The target was a DUF4864 domain-containing protein from Neisseriales.

Target sequence: MRKWIGALLGCMLAAPAAAYSDEARLPFTGQADQLPVQVVVDFLGHRLGADGRFEYATLKIEQHSRPEAFEHARITVVREGLLDDSVHGNRWRFDVNRTADGRWRIDTLREDFSCRRGRAGWGVQPCR

Starting minibinder sequence: QLPTFELNKAPNPPPGARPPTADEVVRVINDFLRRVRESVEARRARDVREEVRVGDMVLVARLVPADLLQ

In silico complex, binder last:
């Protein structure tokens, strides 16, 4: 068993992402009594409000699951009407999968932005 | 059954009503999910809709039918 550690290290040569990005916190596993939406809300934490306040006009959270793959959930969180002078809204799209012990784990995150100026619609480049 | 949450500004907030904190919103979401947990896990239950005032906003929480046929 221990004589094979070298082979496993070869598979771990992928460079890690920056430690402070939201993606650097993935995978993120929730508590045993949490549903997928609860895990996502815990992951986002204070980003749902600034300085302990809800300073945007709307928030929407939706879960989508296919009947044939109910142990996978796609969760979309959208906030719009921010008080920021460049960003109108944020959209987070999560893939959340059930672990063998029955907890839910966020495996992927995609974030894009709605801007007050320039680009129409949603896009991955930050607003100017 | 799949949970959906929408939070919007209340149409007639009381004078002095303030924006809710993230903790207050999270608490409302968690309370709803606790009440409907069995239905979500069993993939049963019909439409459930609750409205809750949170500060100067209203949170609408729903369970919507899952498509069980593909």
């Amino acid at each position: 068993m221990r004589k094979w550690i070298g082979a496993l290290l070869g598979c771990m040569l992928a460079a890690p992402a920056a430690a402070y990005s939201d993606e650097a916190r993935l995978p993120f596993t929730g508590q045993a009594d949490q549903l997928p939406v609860q895990v996502v809300v815990d992951f986002l934490g204070h980003r749902l409000g600034a300085d302990g306040r809800f300073e945007y006009a709307t928030l929407k959270i939706e879960q989508h699951s296919r009947p044939e793959a109910f142990e996978h959930a796609r969760i979309t969180v959208v906030r719009e009407g921010l008080l920021d002078d460049s960003v109108h809204g944020n959209r987070w799209r999560f893939d959340v999968n059930r672990t063998a012990d029955g907890r839910w784990r966020i495996d992927t995150l995609r974030e894009d932005f709605s801007c007050r100026r320039g680009r129409a619609g949603w896009g991955v480049q930050p607003c100017r | 059954q799949l949970p959906t949450f929408e939070l919007n500004k209340a149409p007639n907030p009381p004078p002095g009503a303030r924006p809710p904190t993230a903790d207050e919103v999270v608490r409302v979401i968690n309370d709803f999910l606790r009440r409907v947990r069995e239905s979500v896990e069993a993939r049963r239950a019909r439409d459930v809709r609750e409205e809750v005032r949170v500060g100067d906003m209203v949170l609408v929480a729903r369970l919507v039918p899952a498509d069980l046929l593909q």

Nothing here was measured at the bench; the structures and outcomes alike are computational predictions.

## Round 1: E6 and R18

The binder changes were E6->D in the first strand and R18->Q in the following loop. E6 had lain against target K60 and formed a salt bridge with it, while R18 had no consistent partner. The variant ranked far lower than the start, which remained the working design. It could not be placed reliably on the target. The shorter aspartate may have suited this pose less well, but its effect could not be separated from that of the loop change.

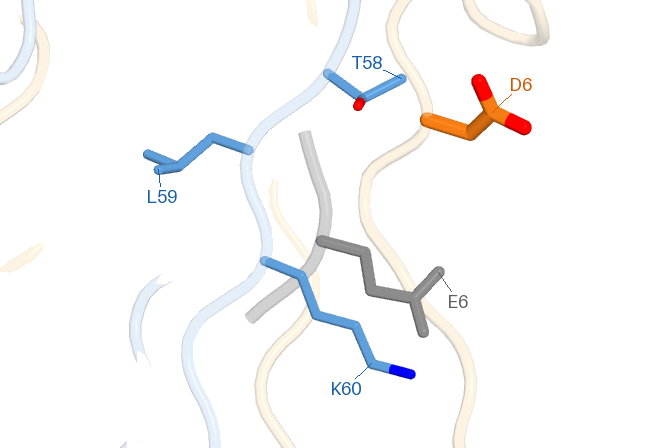
E6->D laid onto the earlier design's pose near target T58, L59 and K60, with the old side chain gray, the new one orange and target residues blue. In every panel, a dashed line is a polar contact in that particular model; some don't hold up in repeat predictions, and the text doesn't count them.

## Round 2: P20, I29 and R43

This round combined P20->E, I29->N and R43->E. Loop residue P20 had grazed target F54, I29 in the first helix had sat lightly against target V37, V41 and I61, and loop residue R43 had rested on target F70. Together the changes were predicted to be very harmful and were dropped. No dependable binding mode emerged. A polar asparagine facing three hydrophobic side chains was a plausible cause, although either new glutamate could have contributed.

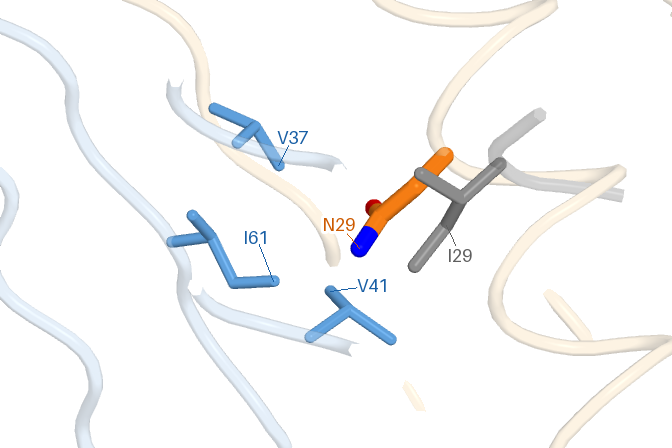
I29->N beside target V37, V41 and I61.

## Round 3: F5, M57 and L68

Next came F5->R, M57->F and L68->F. In the first strand, F5 had set its ring against target V37 and I61 and paired its backbone with I61. M57, in the third strand, had contacted target F54, and loop residue L68 had no regular contact. This set ranked far below the working design and was discarded. With no trustworthy pose to inspect, the likeliest explanation was the charge introduced at position 5, where an aromatic ring had covered a nonpolar patch.

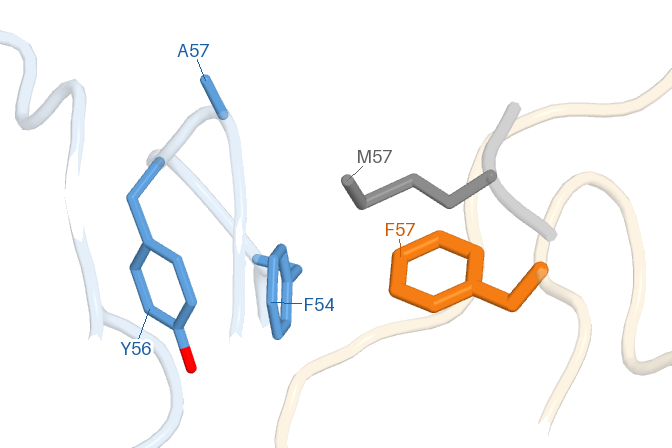
M57->F laid onto the earlier design's pose, with target F54, Y56 and A57.

## Round 4: L7, L33 and L68

Three leucines were replaced through L7->S, L33->P and L68->P. Strand residue L7 had touched target F54 and L59 and shared a backbone hydrogen bond with L59. Helix residue L33 had nestled against target L35, V37 and Q38, whereas L68 had no lasting partner. The predicted harm was large, so the start was kept. The variant's position on the target was uncertain. Serine removes hydrophobic surface and proline interrupts helical hydrogen bonding, so both strand and helix may have suffered.

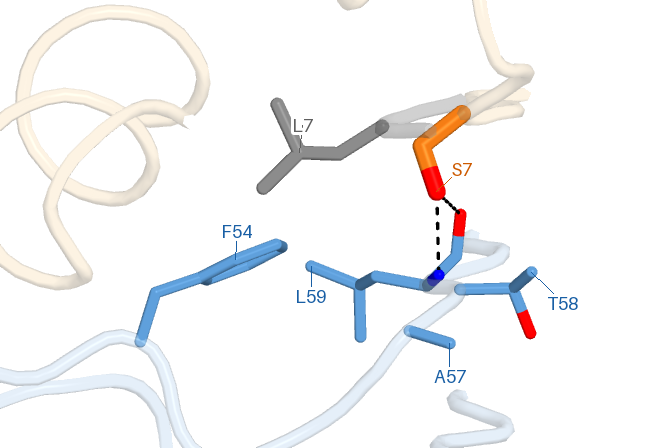
L7->S near target F54, A57, T58 and L59.

## Round 5: P3, T4 and N8

P3->I, T4->S and N8->K all fell in the first strand. P3 had lain against target Q63 and paired with its backbone. T4 had only brushed target I61 and E62, as N8 had target A57 and T58. The variant ranked far higher and became the working design, with all three changes carried forward.

The new residues kept the same partners. Nearby, binder Q1 gained a backbone hydrogen bond with target S65, and binder L2 shifted from target Q63 to E62. Isoleucine favors an extended strand and has the amide hydrogen that proline lacks, so it may have let the pairing run to the chain's end, though it was not tested alone.

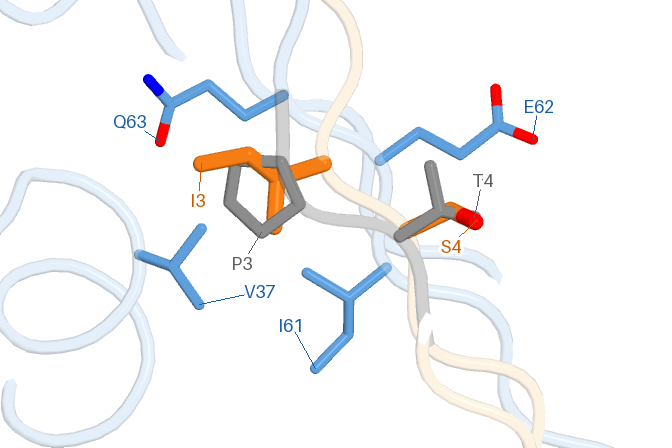
P3->I and T4->S with target V37, I61, E62 and Q63.

## Round 6: L7 and V26

L7->F in the strand was paired with V26->R in the helix. In the working design, L7 had contacted target F54 and bonded to the backbone of target L59, and V26 had met target V41. The pair was predicted to be helpful, and both changes entered the working design.

F7 kept the backbone bond and leaned on L59, while R26 still reached V41, presumably through its aliphatic stem. Binder K9 gained a salt bridge to target E55, and binder P19 settled against target A50 and D51, as binder P20 and V25 left F54. The benefit may have come from this wider rearrangement.

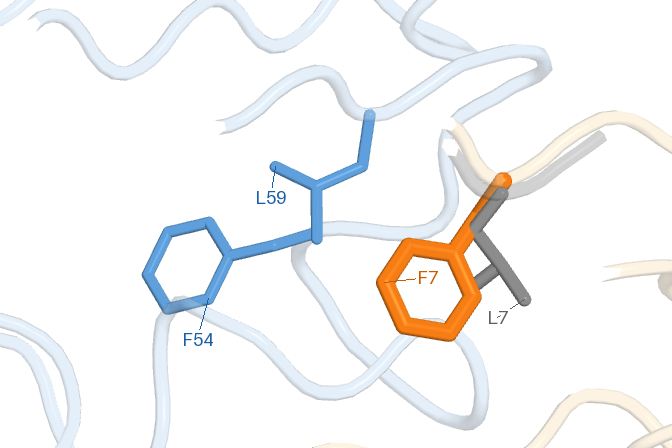
L7->F next to target F54 and L59.

## Round 7: K9 and R37

The changes were K9->V and R37->F. Strand residue K9 had bridged to target E55, and had both touched target A57 and paired with its backbone. Helix residue R37 had hydrogen-bonded to the backbone of target D33. The result ranked much lower and was not kept. V9 preserved the A57 contacts and F37 found target L35, but both polar side-chain links vanished, along with several contacts from binder P19 and P20 to target A50 and D51. Hydrophobic contact apparently made a poor substitute for one or both links.

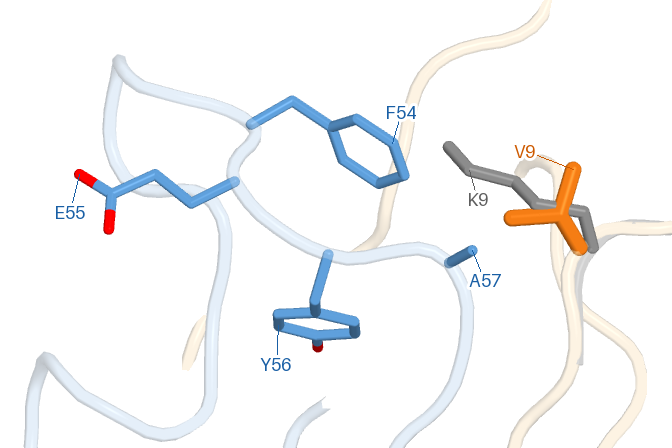
K9->V with target F54, E55, Y56 and A57.

## Round 8: K8, K9 and R37

Here K8->F joined K9->V and R37->F. K8 had skimmed target A57 and T58, while K9 and R37 had held their links to target E55 and D33. This combination was also predicted to be strongly harmful, leaving the working design unchanged. F8 engaged no more closely than lysine had. New contacts appeared elsewhere, including binder P19 with target Y56 and binder V25 with target L59, but they seemingly could not offset the same missing polar links and loop contacts.

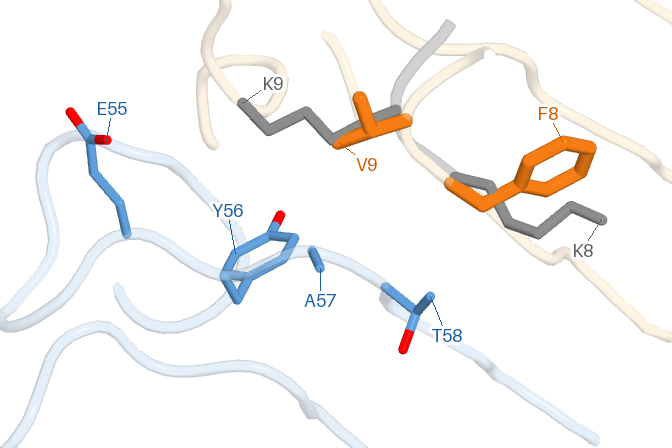
K9->V and K8->F alongside target E55, Y56, A57 and T58.

## Round 9: E6 and K9

The first strand received E6->G and K9->R. By now E6 made only glancing contact with target L59 and K60, while K9 engaged target E55 and A57. The variant ranked about level with the working design, which stayed in place. G6 remained peripheral, and R9 kept the E55 salt bridge without the A57 contacts. Since valine had done the reverse, positive charge looked like the more valuable feature at position 9. An acid at position 6 appeared dispensable, at least in this design.

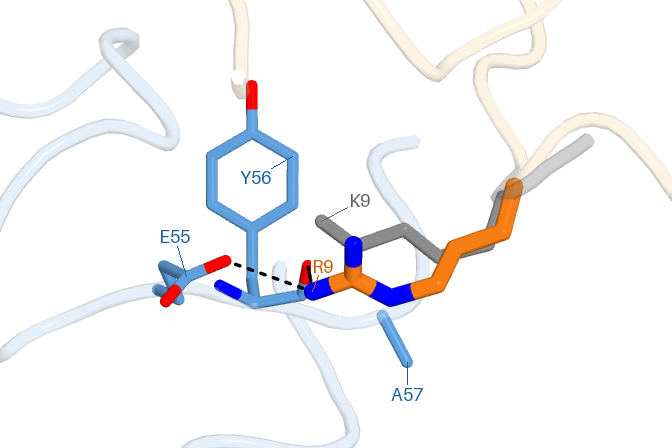
K9->R near target E55, Y56 and A57.

## Round 10: S4, F7 and E38

S4->T and F7->L restored two starting residues, accompanied by E38->R in the helix. S4 had brushed target I61 and E62, F7 had lain on target L59, and E38 had no persistent contact. The changes were predicted to be harmless but were not adopted. T4 met E62 more fully, L7 kept the L59 backbone bond while touching target Y56, and binder A22 reached target L48. Position 7 seemed to accept either large hydrophobic residue.

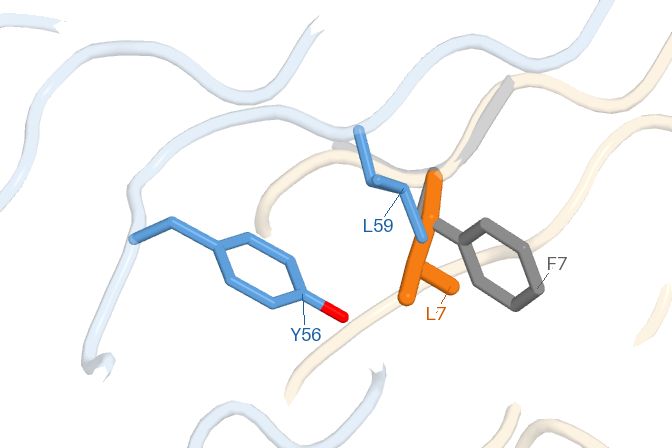
F7->L with target Y56 and L59.

## Round 11: K8 and A66

K8->L altered the first strand and A66->L a loop near the binder's C-terminus. K8 had made slight contact with target A57 and T58, and A66 had sat against target P67. The ranking hardly moved, and neither change was retained. L8 fitted more closely against T58, whereas L66 only grazed target S65 and P67. A small gain and loss may have cancelled, or both positions may simply have mattered little.

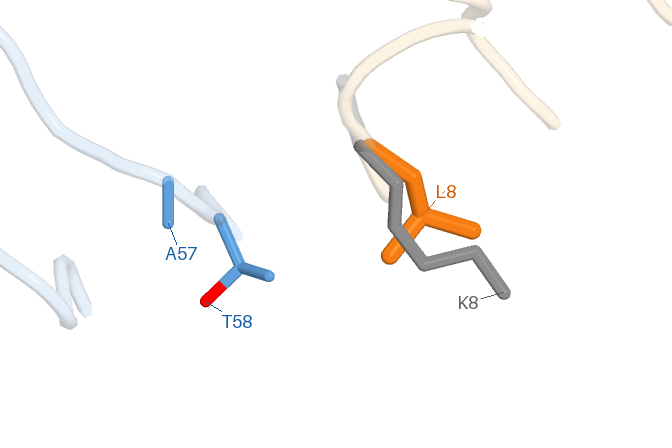
K8->L beside target A57 and T58.

## Round 12: P20 and L33

This round tried P20->V with L33->P. In the loop, P20 had rested on target A50 and formed backbone hydrogen bonds with target A50 and D51. In the helix, L33 had covered target L35, V37 and Q38. The variant ranked far lower and was set aside.

V20 kept the A50 bond and touched target Y56 but lost the D51 bond. P33 lost V37 and scarcely reached L35 and Q38. Both variants carrying this proline had fared badly, consistent with a distorted helix and lost hydrophobic contact, although neither isolated it.

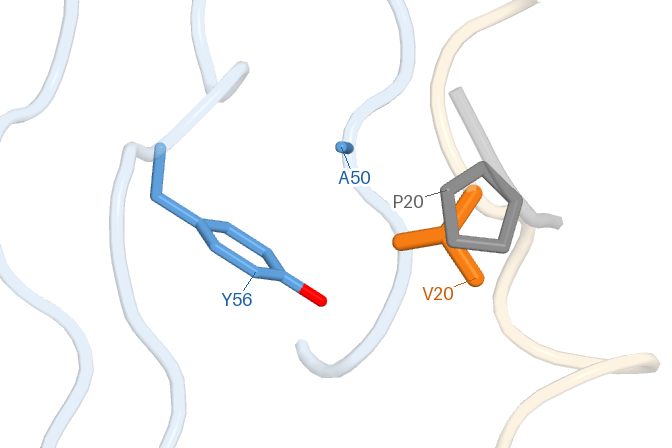
P20->V with target A50 and Y56.

## Round 13: S4 and R26

Tyrosines entered the strand and helix through S4->Y and R26->Y. S4 had lightly touched target I61 and E62, and R26 had lain against target V41. The prediction was strongly harmful, so the working design stood.

Y4 contacted E62 and Y26 still met V41, which did not explain the drop. Farther away, binder K9 lost its bridge to target E55, binder P19 left target A50 and D51, and binder P20 returned to target F54. Much of the round 6 rearrangement was thus undone, hinting that R26 had supported it, though Y4 could also have been responsible.

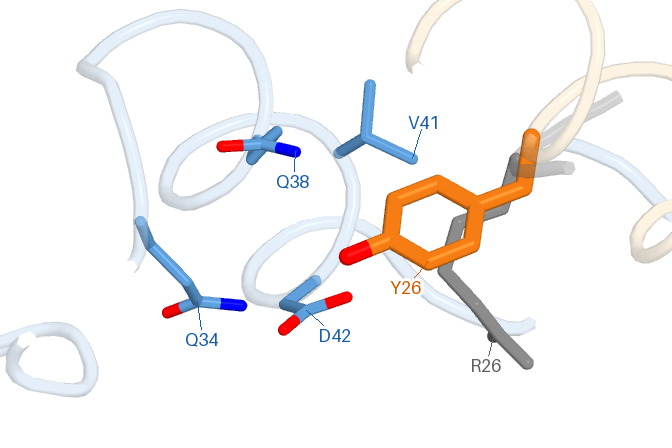
R26->Y among target Q34, Q38, V41 and D42.

## Round 14: F7, E38 and M57

F7->L and E38->R returned, now with M57->Y. F7 had contacted target L59, E38 had lacked a stable partner, and M57 had reached target Y56 from the third strand. This variant ranked neither appreciably higher nor lower and was not carried forward. L7 again touched Y56 and kept its backbone bond. Y57 lay against target A50 and Y56 and hydrogen-bonded to the Y56 backbone. There was evidently room for a ring, but the added contacts brought no net advantage.

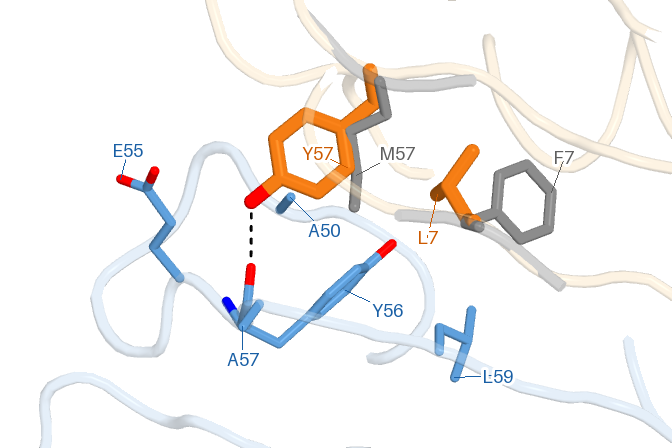
M57->Y and F7->L with target A50, E55, Y56, A57 and L59.

## Round 15: A10 and N30

A10->V changed a loop residue with no regular target contact, and N30->Q lengthened a helix side chain that had hydrogen-bonded to target Q38. The pair was predicted to be harmless, and the working design was left as it was. V10 found no partner either, while Q30 lost the bond and merely brushed Q38. That hydrogen bond probably contributed little, as is common when water can satisfy the same groups.

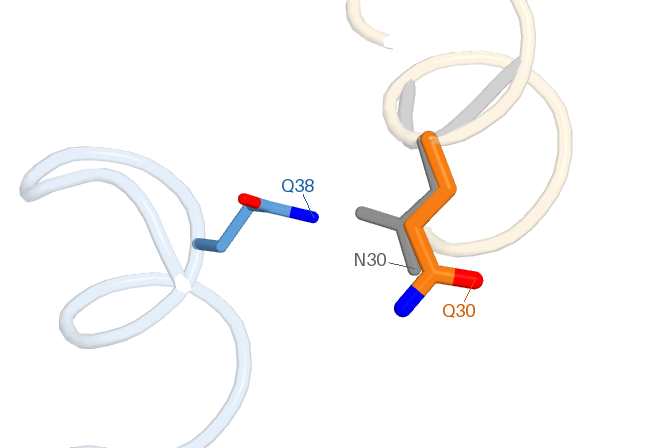
N30->Q opposite target Q38.

## Round 16: S4, F7 and V54

S4->T and F7->L were combined with V54->I in the second strand. S4 had skirted target I61 and E62, F7 had engaged target L59, and binder V54 had no sustained contact. The rank was essentially unchanged, as was the working design. T4 rested against E62, L7 touched both Y56 and L59 of the target, and I54 stayed uninvolved. The repeated tolerance of leucine suggested that R26 mattered more than F7 in round 6, though the accompanying changes prevented a clean comparison.

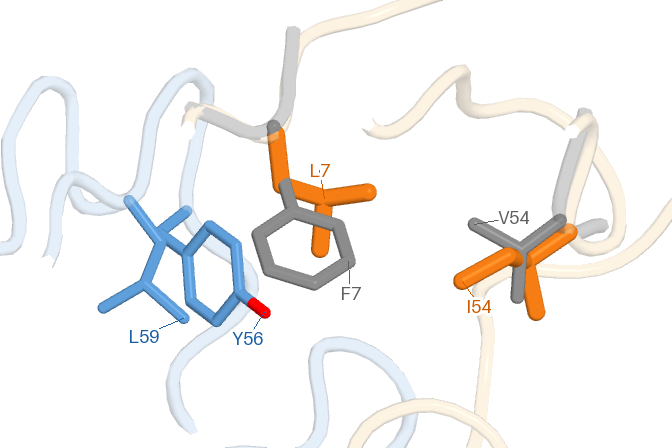
F7->L and V54->I shown with target Y56 and L59.

## Round 17: L2 and A22

The changes were L2->Y in the first strand and A22->S early in the helix. L2 had lain against target E62 and H64, and A22 against target H46. They were predicted to be harmless, without enough benefit to be kept. Both residues held their earlier contacts. Y2 added a hydrogen bond to E62, and S22 bonded to target D51 through its side chain and backbone, while binder P19 lost contact with D51. That loss, or the cost of removing water from polar groups, may have balanced the new bonds.

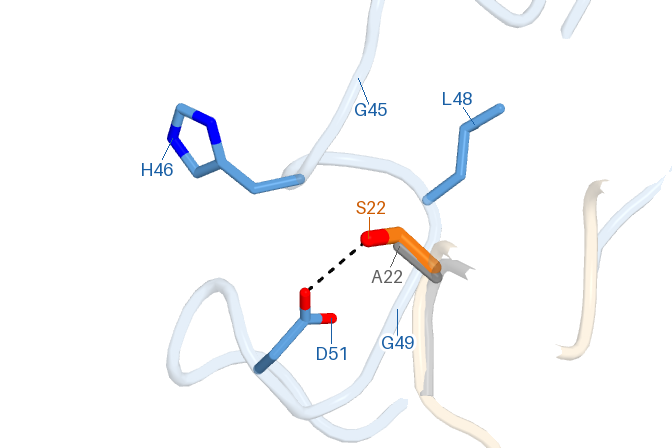
A22->S near target G45, H46, L48, G49 and D51.

## The best design and what the target favored

The best design was the one from round 6, carrying P3->I, T4->S, L7->F, N8->K and V26->R. It ranked far higher than the start, and its interface was predicted with confidence.

Final sequence: QLISFEFKKAPNPPPGARPPTADEVRRVINDFLRRVRESVEARRARDVREEVRVGDMVLVARLVPADLLQ

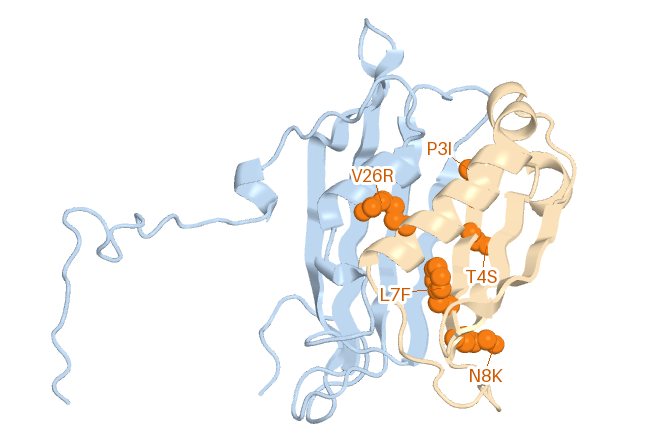
The whole final complex, with the target pale blue, the binder pale orange and side chains that differ from the start as orange spheres.

The predictions favored a binder strand whose positions 1, 3, 5, 7 and 9 paired with the backbone of target S65, Q63, I61, L59 and A57. Its best version had a strand-forming isoleucine at 3, phenylalanine at 5 over target V37 and I61, phenylalanine or leucine at 7, and lysine or arginine at 9 facing target E55. The binder's P19 and P20 loop sat beside it on target A50 and D51.

Along the binder helix, the favored pattern was arginine at 26 against target V41, a hydrophobic residue at 29, leucine at 33 over target L35, V37 and Q38, and arginine at 37 donating a hydrogen bond to the backbone of target D33. Binder positions 2, 8, 30, 57 and 66 allowed some variation, though extra contacts alone did not raise the rank.

Because changes always came in groups, each preference remained an inference. With that caveat, the predictions argued against charge at binder position 5, small polar residues at 7 or 29, proline at 33, paired tyrosines at 4 and 26, and exchanging the basic side chains at 9 and 37 for hydrophobic ones.